Designing an antibody Fv against a KTSC domain-containing protein

The target, a KTSC domain-containing protein from Bacteroidota: MIKHLHIIFFLFLAACNSGGSNPENADRISCGHIPENFSSYHEAISVIEKSDFKYSDDVNTTRSSWIRGARFYSCSGNEGYFIIETDNGIYIHKNMPVHVWNAFKTADSFGRFYNAYIKNNYQLLLN

The starting Fv, numbered sequentially along each chain: VH: QVQLVESGPGLVQPSQSLSITCTVSGFSLDDLNLHWVRQSPGKGLEWLGVIIDEDVTDYNAAFISRLSITKDNSKSQVFFKMNSLQPNDTAVYYCDRFRRKDDPTRYWGQGTLVTVSA VL: DVLMTQSPLSLPVSLGDQASISCRSSQTLDYEILMEYIEWYLQKPGQSPKLLIYKGSKRYYGVPDRFSGSGSGTDFTLKISRVEAEDLGVYYCFQIWFGTNTFGGGTKLEIK

Structure prediction before any mutation:
């Protein structure tokens, strides 16, 4: 199920400098145009959270005392970005396999699973 | 009622290790989100690290090489250990139960002064 | 490394004044994300710090509505609409981000 599909803006031909009220000013990015590289983690999270992915998923984190949310975004359906929000920060990983995401969703402890299998893997390297 | 009490050595010699115990009551260590913060003269507050109910730890990068946070659920205690102390590590050290994700709760210990002799 | 640069270092006021304390993050980032991880604390002499504001703008339990938090870009502000004697002390901002959890240097709110 694809979810972030609804905010739109746009760009430009000779007229756009004057009236740019237009939906064409959308800052949304689709699969195929997502940047390969980022200069900071904050940039990466901002871009990824605003992008239209073919596959997106999240997990209910009610049973965790400190995890605020966890989300998975993929263009291929085989690997993708993993974003975990906690009381102690927000973290992004790249090229995480979908089977790791599926195992994370069903783990007895999200925190222990993250620490054991995700934290030191699937690193998003900055330029 | 939630309480946190730090117990530390007071005085430490240079190059020695610091051990502080935070004794907690009024909540389960299974619902733990406990931070360590210090306040040094003239420098203000510094966040040092956290331990969470799943034995997950996270440390300030400046301290990660010499800092360890652990717990003992049966004693309701969290342990702070920092190696290789120097005089600029003189500070009041706090344990602090940080808030939960949905409704922040906040309980500080009273702090314990640690002095590293010159 | 994330730095939180807090200003002013000292803010002398008369009771009843408005007060404004600023904190600037060295991160050049999306404001919407940063705001979720900004906190403000007050420390009175001989006391532990007390949480005032979390998620950039939400008041903690028992914090009077004369306190408000806001921000734009990389700049975050704590405002006190009418300073009372109980508001005096040292204010700290705090940013939680990617293992670089950092307090600002502090702002002493004091009587002129």
């Amino acid at each position: 199920m694809i979810k972030h599909l609804h905010i739109i803006f746009f760009l430009f031909l000779a007229a756009c400098n004057s009236g740019g009220s237009n939906p064409e000013n959308a800052d949304r990015i689709s699969c195929g145009h997502i940047p390969e590289n980022f200069s900071s983690y904050h940039e990466a999270i901002s871009v990824i959270e605003k992008s239209d992915f073919k596959y997106s998923d999240d997990v209910n984190t009610t049973r965790s005392s400190w995890i605020r949310g966890a989300r998975f975004y993929s263009c291929s359906g085989n690997e993708g970005y993993f974003i975990i929000e906690t009381d102690n920060g927000i973290y992004i990983h790249k090229n995480m396999p979908v089977h790791v995401w599926n195992a994370f969703k069903t783990a007895d402890s999200f925190g222990r699973f993250y620490n054991a299998y995700i934290k030191n893997n699937y690193q998003l390297l900055l330029n | 009622q939630v309480q946190l009490v730090e117990s530390g050595p007071g005085l430490v010699q240079p190059s020695q290790s610091l051990s502080i115990t935070c004794t907690v009551s009024g909540f389960s260590l299974d619902d733990l989100n406990l931070h360590w913060v210090r306040q040094s003269p003239g420098k203000g507050l510094e966040w040092l690290g956290v331990i969470i109910d799943e034995d997950v730890t996270d440390y300030n990068a400046a301290f990660i090489s010499r800092l360890s946070i652990t717990k003992d659920n049966s004693k309701s205690q969290v342990f702070f250990k920092m190696n290789s102390l120097q005089p600029n590590d003189t500070a009041v050290y706090y344990c602090d139960r940080f808030r939960r994700k949905d409704d922040p709760t906040r309980y500080w210990g009273q702090g314990t002064l640690v002095t590293v002799s010159a | 490394d994330v730095l939180m640069t807090q200003s002013p270092l000292s803010l002398p006021v008369s009771l009843g004044d408005q007060a404004s304390i600023s904190c600037r993050s060295s991160q050049t980032l999306d404001y919407e994300i940063l705001m979720e991880y900004i906190e403000w604390y007050l420390q009175k002499p001989g006391q532990s710090p007390k949480l005032l504001i979390y998620k950039g703008s939400k008041r903690y339990y028992g914090v009077p509505d004369r306190f408000s938090g806001s921000g734009s870009g990389t700049d975050f502000t704590l405002k006190i609409s009418r300073v009372e004697a109980e508001d005096l002390g040292v204010y700290y901002c705090f940013q939680i981000w990617f293992g670089t959890n950092t307090f600002g240097g502090g702002t002493k709110l004091e009587i002129k």

All structures and outcomes here are predicted rather than measured, and real binding may differ.

Trial 1. Heavy-chain isoleucine 52 changes to phenylalanine in CDR-H2; the starting design has no reliable placement from which to read contacts. Versus that design, the variant is predicted to be a far stronger binder. Phe52 rests against target Trp66, Asp87 and Asn88, suggesting that its broad ring anchors the Fv on these loops. This variant becomes the parent.

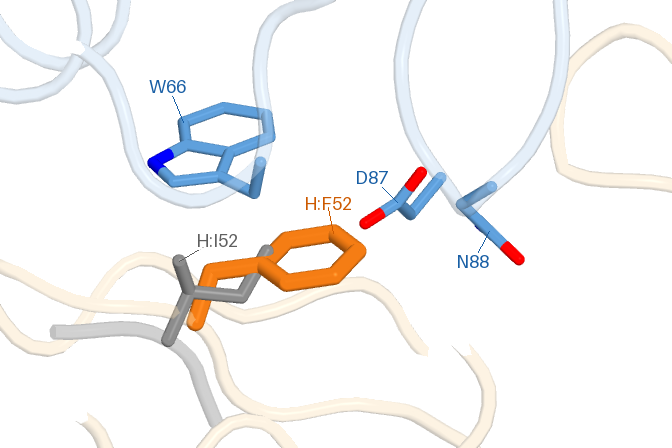
Heavy-chain isoleucine 52 (gray) to phenylalanine (orange), with target Trp66, Asp87 and Asn88 in blue. Dashes in these pictures mark polar contacts in a single prediction; the text follows the consensus of the predictions, so the two can differ.

Trial 2. Two light-chain substitutions come together: isoleucine 33 to leucine and isoleucine 96 to histidine. Ile33 grazes target Ile45 and Glu49, while Ile96 lies against target Asn88. The modelled hold becomes tighter. In a shifted pose, Leu33 meets target Ile90 and His96 hydrogen-bonds to the target's Asp87 backbone. Heavy-chain His35 and Asp58 gain packing against target Asn88 and Tyr91, respectively, although two hydrogen bonds to target His42 disappear. Either substitution could be responsible, and both enter the parent.

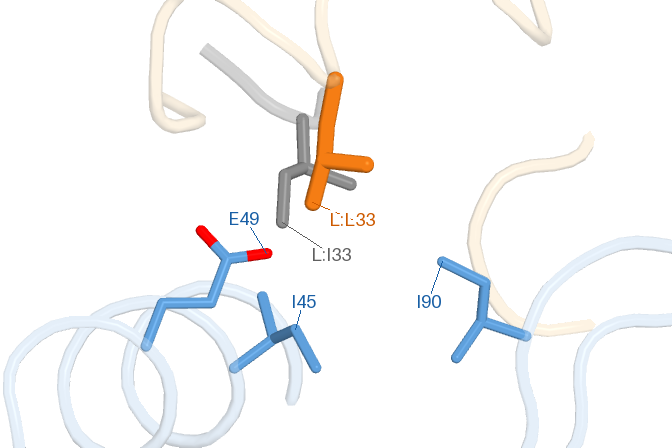
Light-chain isoleucine 33 to leucine, with target Ile45, Glu49 and Ile90.

Trial 3. Heavy-chain glutamate 54 to aspartate accompanies light-chain tryptophan 97 to glutamine. Glu54 hydrogen-bonds to target Trp66 and Ser109 and lies against Gly111 and Arg112; Trp97 touches target His42 and pairs backbones with target Ile90. Predicted binding drops sharply. Asp54 keeps both hydrogen bonds, but Gln97 only skims target residues 88 to 90, and the pose moves. Either change could be costly, and neither is kept.

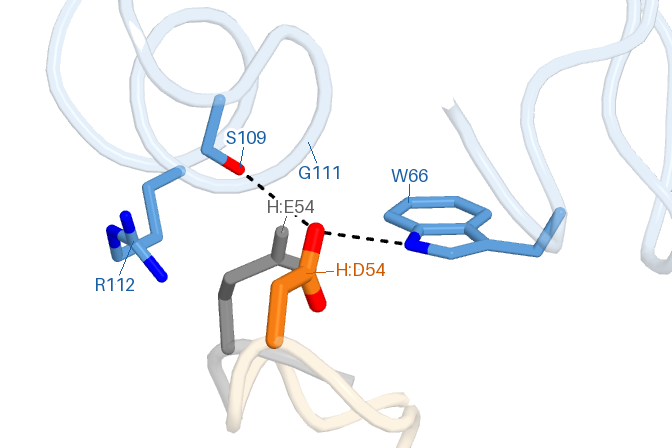
Heavy-chain glutamate 54 to aspartate, with target Trp66, Ser109, Gly111 and Arg112.

Trial 4. Heavy-chain glutamate 54 to aspartate now comes alone, shortening the side chain that reaches target Trp66 and Ser109. The computed effect is strongly unfavorable. The hydrogen bonds survive, but the Fv shifts, losing heavy-chain packing against target Asn88 and Tyr91. Reaching the same partners with one less methylene probably pulls the binder out of position. The parent keeps glutamate.

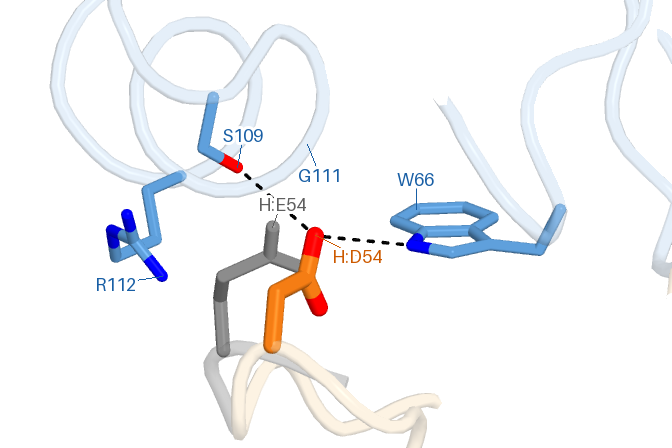
Heavy-chain glutamate 54 to aspartate, beside target Trp66, Ser109, Gly111 and Arg112.

Trial 5. Heavy-chain aspartate 53, which only brushes target Ser65 and Trp66, changes to glycine. This is expected to weaken binding greatly. The variant finds no dependable pose, which such faint contacts do not explain. Aspartate may help shape CDR-H2, and it stays.

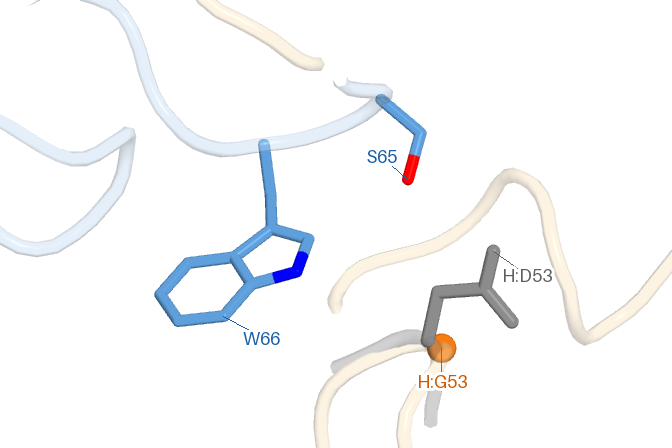
Heavy-chain aspartate 53 to glycine, overlaid on the parent's pose beside target Ser65 and Trp66.

Trial 6. Heavy-chain arginine 100 to lysine joins light-chain tyrosine 37 to histidine. Arg100 leans on target Asp87; Tyr37 hydrogen-bonds to target Glu85 and covers Gly89 and Ile90. The modelled interface binds much worse. Lys100 makes only glancing contact, and His37 has no steady partner. Both shorter side chains may lack reach, and a new salt bridge between heavy-chain Glu54 and target Arg112 apparently cannot compensate. Both substitutions are dropped.

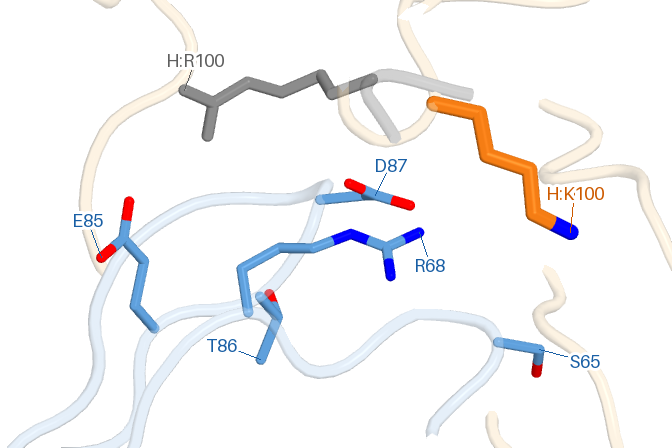
Heavy-chain arginine 100 to lysine, with target Ser65, Arg68 and Asp87.

Trial 7. The heavy chain takes aspartate 53 to serine and valine 56 to isoleucine. Asp53 grazes target Ser65 and Trp66, while Val56 sits against target Trp66 and Asn115. Versus the parent, this is predicted to be a far weaker binder. It has no reliable placement; altered loop shape or crowding by isoleucine might be responsible. The parent stands.

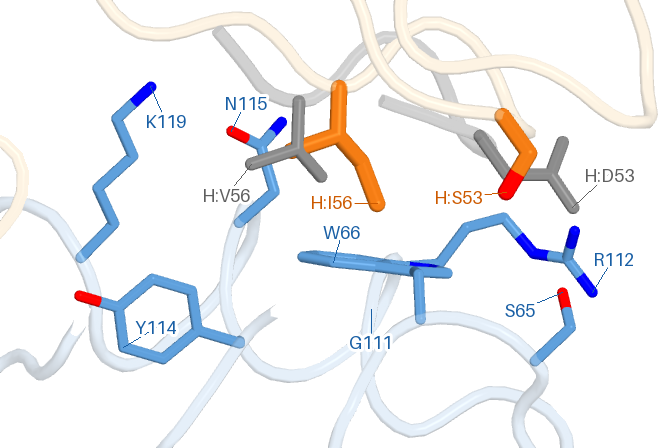
Heavy-chain aspartate 53 to serine and valine 56 to isoleucine, with target Ser65, Trp66 and Asn115.

Trial 8. Heavy-chain aspartate 53 to glycine and glutamate 54 to aspartate are combined, where the parent brushes target Ser65 and hydrogen-bonds to Trp66 and Ser109. The computed hold is looser, though the loss is smaller than with either substitution alone. Gly53 makes a backbone hydrogen bond to target Ser65, so its flexibility may accommodate the shorter Asp54. The shifted pose still sacrifices packing against target Asn88, and the pair is discarded.

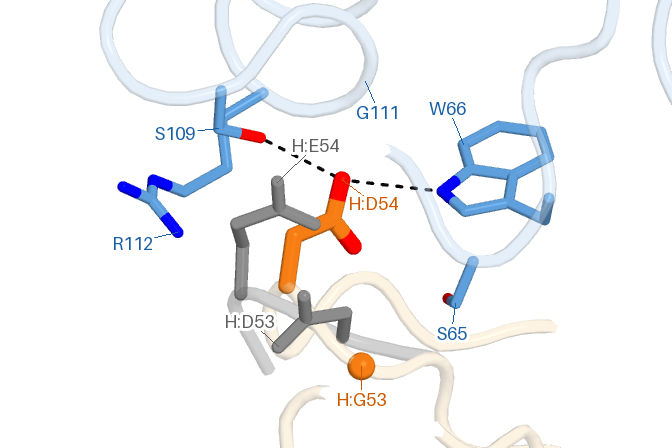
Heavy-chain aspartate 53 to glycine and glutamate 54 to aspartate near target Ser65, Trp66 and Ser109, with the parent overlaid on the new pose.

Trial 9. Light-chain glycine 99, in faint contact with target Asn88 and Tyr91, changes to proline. Predicted binding falls steeply. Pro99 presses against target Tyr91 and other contacts appear, but heavy-chain His35 and Asp58 lose their packing against target Asn88 and Tyr91. Proline's rigid ring may disturb how the two chains share this surface. Glycine stays.

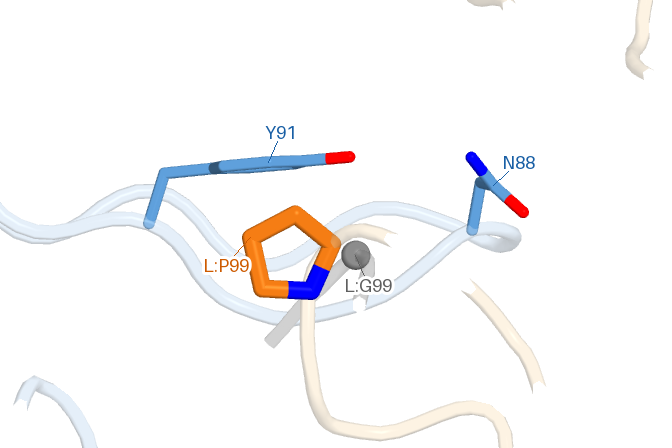
Light-chain glycine 99 to proline, with target Asn88 and Tyr91.

Trial 10. The heavy chain takes phenylalanine 52 to histidine and aspartate 53 to phenylalanine. Phe52 rests on target Trp66 and Asn88; Asp53 skims target Ser65 and Trp66. The pair is computed to be highly unfavorable, and no trustworthy pose emerges. A smaller, polar ring at 52 or added bulk at 53 could each disrupt the fit. Neither is retained.

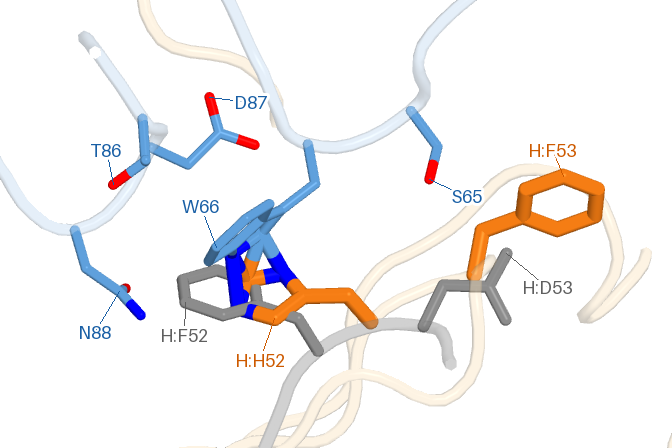
Heavy-chain phenylalanine 52 to histidine and aspartate 53 to phenylalanine, with target Ser65, Trp66 and Asn88.

Trial 11. Light-chain asparagine 101, which hydrogen-bonds to target Asn88, changes to leucine. This is expected to weaken binding severely. The Fv can no longer be placed reliably. Leucine is similar in size but lacks the amide, so it probably leaves a polar target group unpartnered. The parent keeps asparagine.

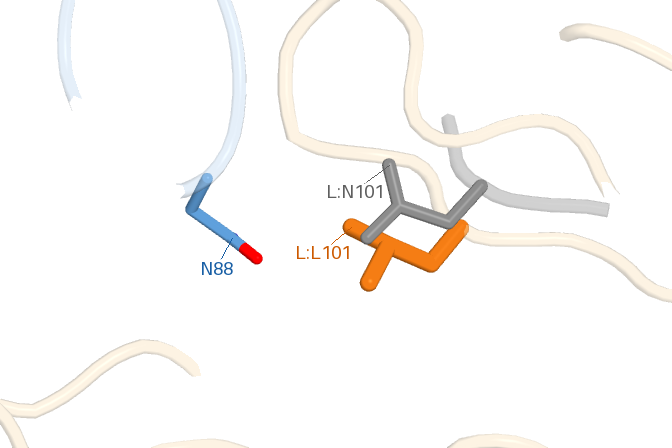
Light-chain asparagine 101 to leucine, with target Asn88.

Trial 12. Heavy-chain phenylalanine 52, lying against target Trp66 and Asn88, reverts to isoleucine. The predicted interface binds far worse. As at the start, the pose is uncertain, suggesting that light-chain Leu33 and His96 cannot make up for the flat aromatic surface. Phenylalanine stays.

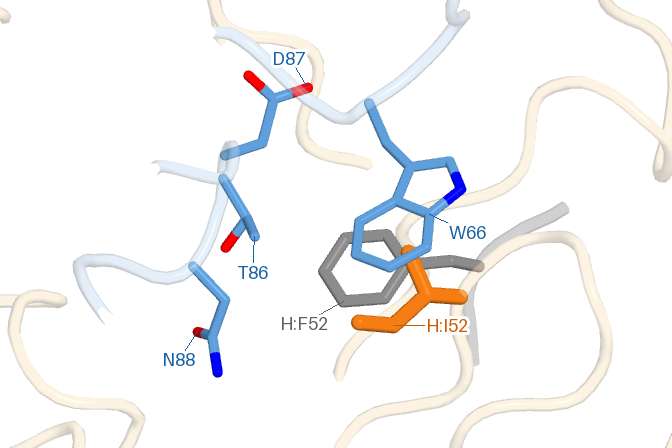
Heavy-chain phenylalanine 52 to isoleucine, overlaid on the parent's pose beside target Trp66, Asp87 and Asn88.

Trial 13. The light chain takes aspartate 30 to tryptophan and phenylalanine 98 to leucine. Asp30 hydrogen-bonds to target Ser46, near the like-charged Glu49; Phe98 nestles among target Tyr41, His42, Ile45, Ile90 and Ile92. Versus the parent, the variant is predicted to be a much weaker binder. No convincing pose remains. A lost hydrogen bond, tryptophan's bulk or poorer hydrophobic coverage might outweigh any relief of charge repulsion. Both are set aside.

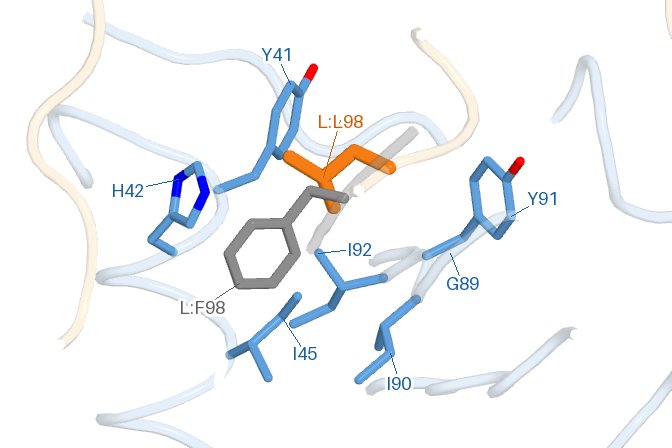
Light-chain phenylalanine 98 to leucine, with target Tyr41, His42, Ile45, Ile90 and Ile92.

Trial 14. Light-chain tyrosine 37 changes to lysine and phenylalanine 98 to tryptophan. Tyr37 hydrogen-bonds to target Glu85, and both rings touch target Ile90. The modelled hold is far looser, with no dependable placement. Lysine could pair with Glu85 but may forfeit ring packing, while tryptophan may overcrowd the hydrophobic patch; their effects cannot be separated. The parent is unchanged.

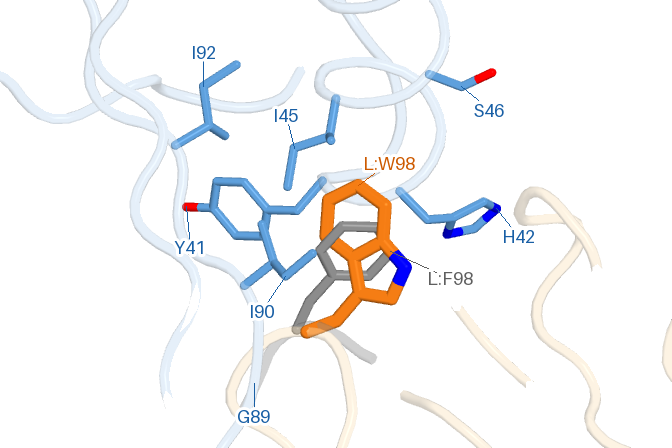
Light-chain phenylalanine 98 to tryptophan, with target Tyr41, His42, Ile45, Ile90 and Ile92.

The best design comes from trial 2, carries heavy-chain Phe52 with light-chain Leu33 and His96, and is predicted to bind far better than the start: VH: QVQLVESGPGLVQPSQSLSITCTVSGFSLDDLNLHWVRQSPGKGLEWLGVIFDEDVTDYNAAFISRLSITKDNSKSQVFFKMNSLQPNDTAVYYCDRFRRKDDPTRYWGQGTLVTVSA VL: DVLMTQSPLSLPVSLGDQASISCRSSQTLDYELLMEYIEWYLQKPGQSPKLLIYKGSKRYYGVPDRFSGSGSGTDFTLKISRVEAEDLGVYYCFQHWFGTNTFGGGTKLEIK

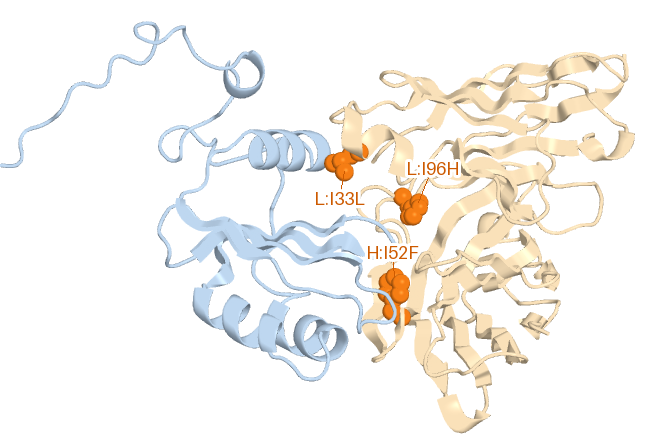
The final complex, with the target pale blue, the binder pale orange and side chains that differ from the start as orange spheres.

Against this target, the predictions favor a binder that surrounds the Asp87 to Gly89 loop with both chains. On the heavy chain, they favor phenylalanine at 52, spanning target Trp66 and Asn88, and glutamate's full reach at 54 toward target Trp66 and Ser109. On the light chain, they favor a hydrogen-bonding amide at 101 and glycine over proline at 99. Heavy-chain Asp53 is worth keeping despite its sparse contacts.

Evidence from paired substitutions is less specific, but supports light-chain Leu33, Tyr37 and Phe98 around target Ile90, light-chain Asp30 and Trp97 beside the target's His42 to Ser46 helical stretch, and light-chain His96 and heavy-chain Arg100 at target Asp87. The predictions argue against shortening side chains that reach polar partners, replacing a hydrogen-bonding group with hydrocarbon, and gaining new contacts at the expense of heavy-chain packing against target Asn88 and Tyr91.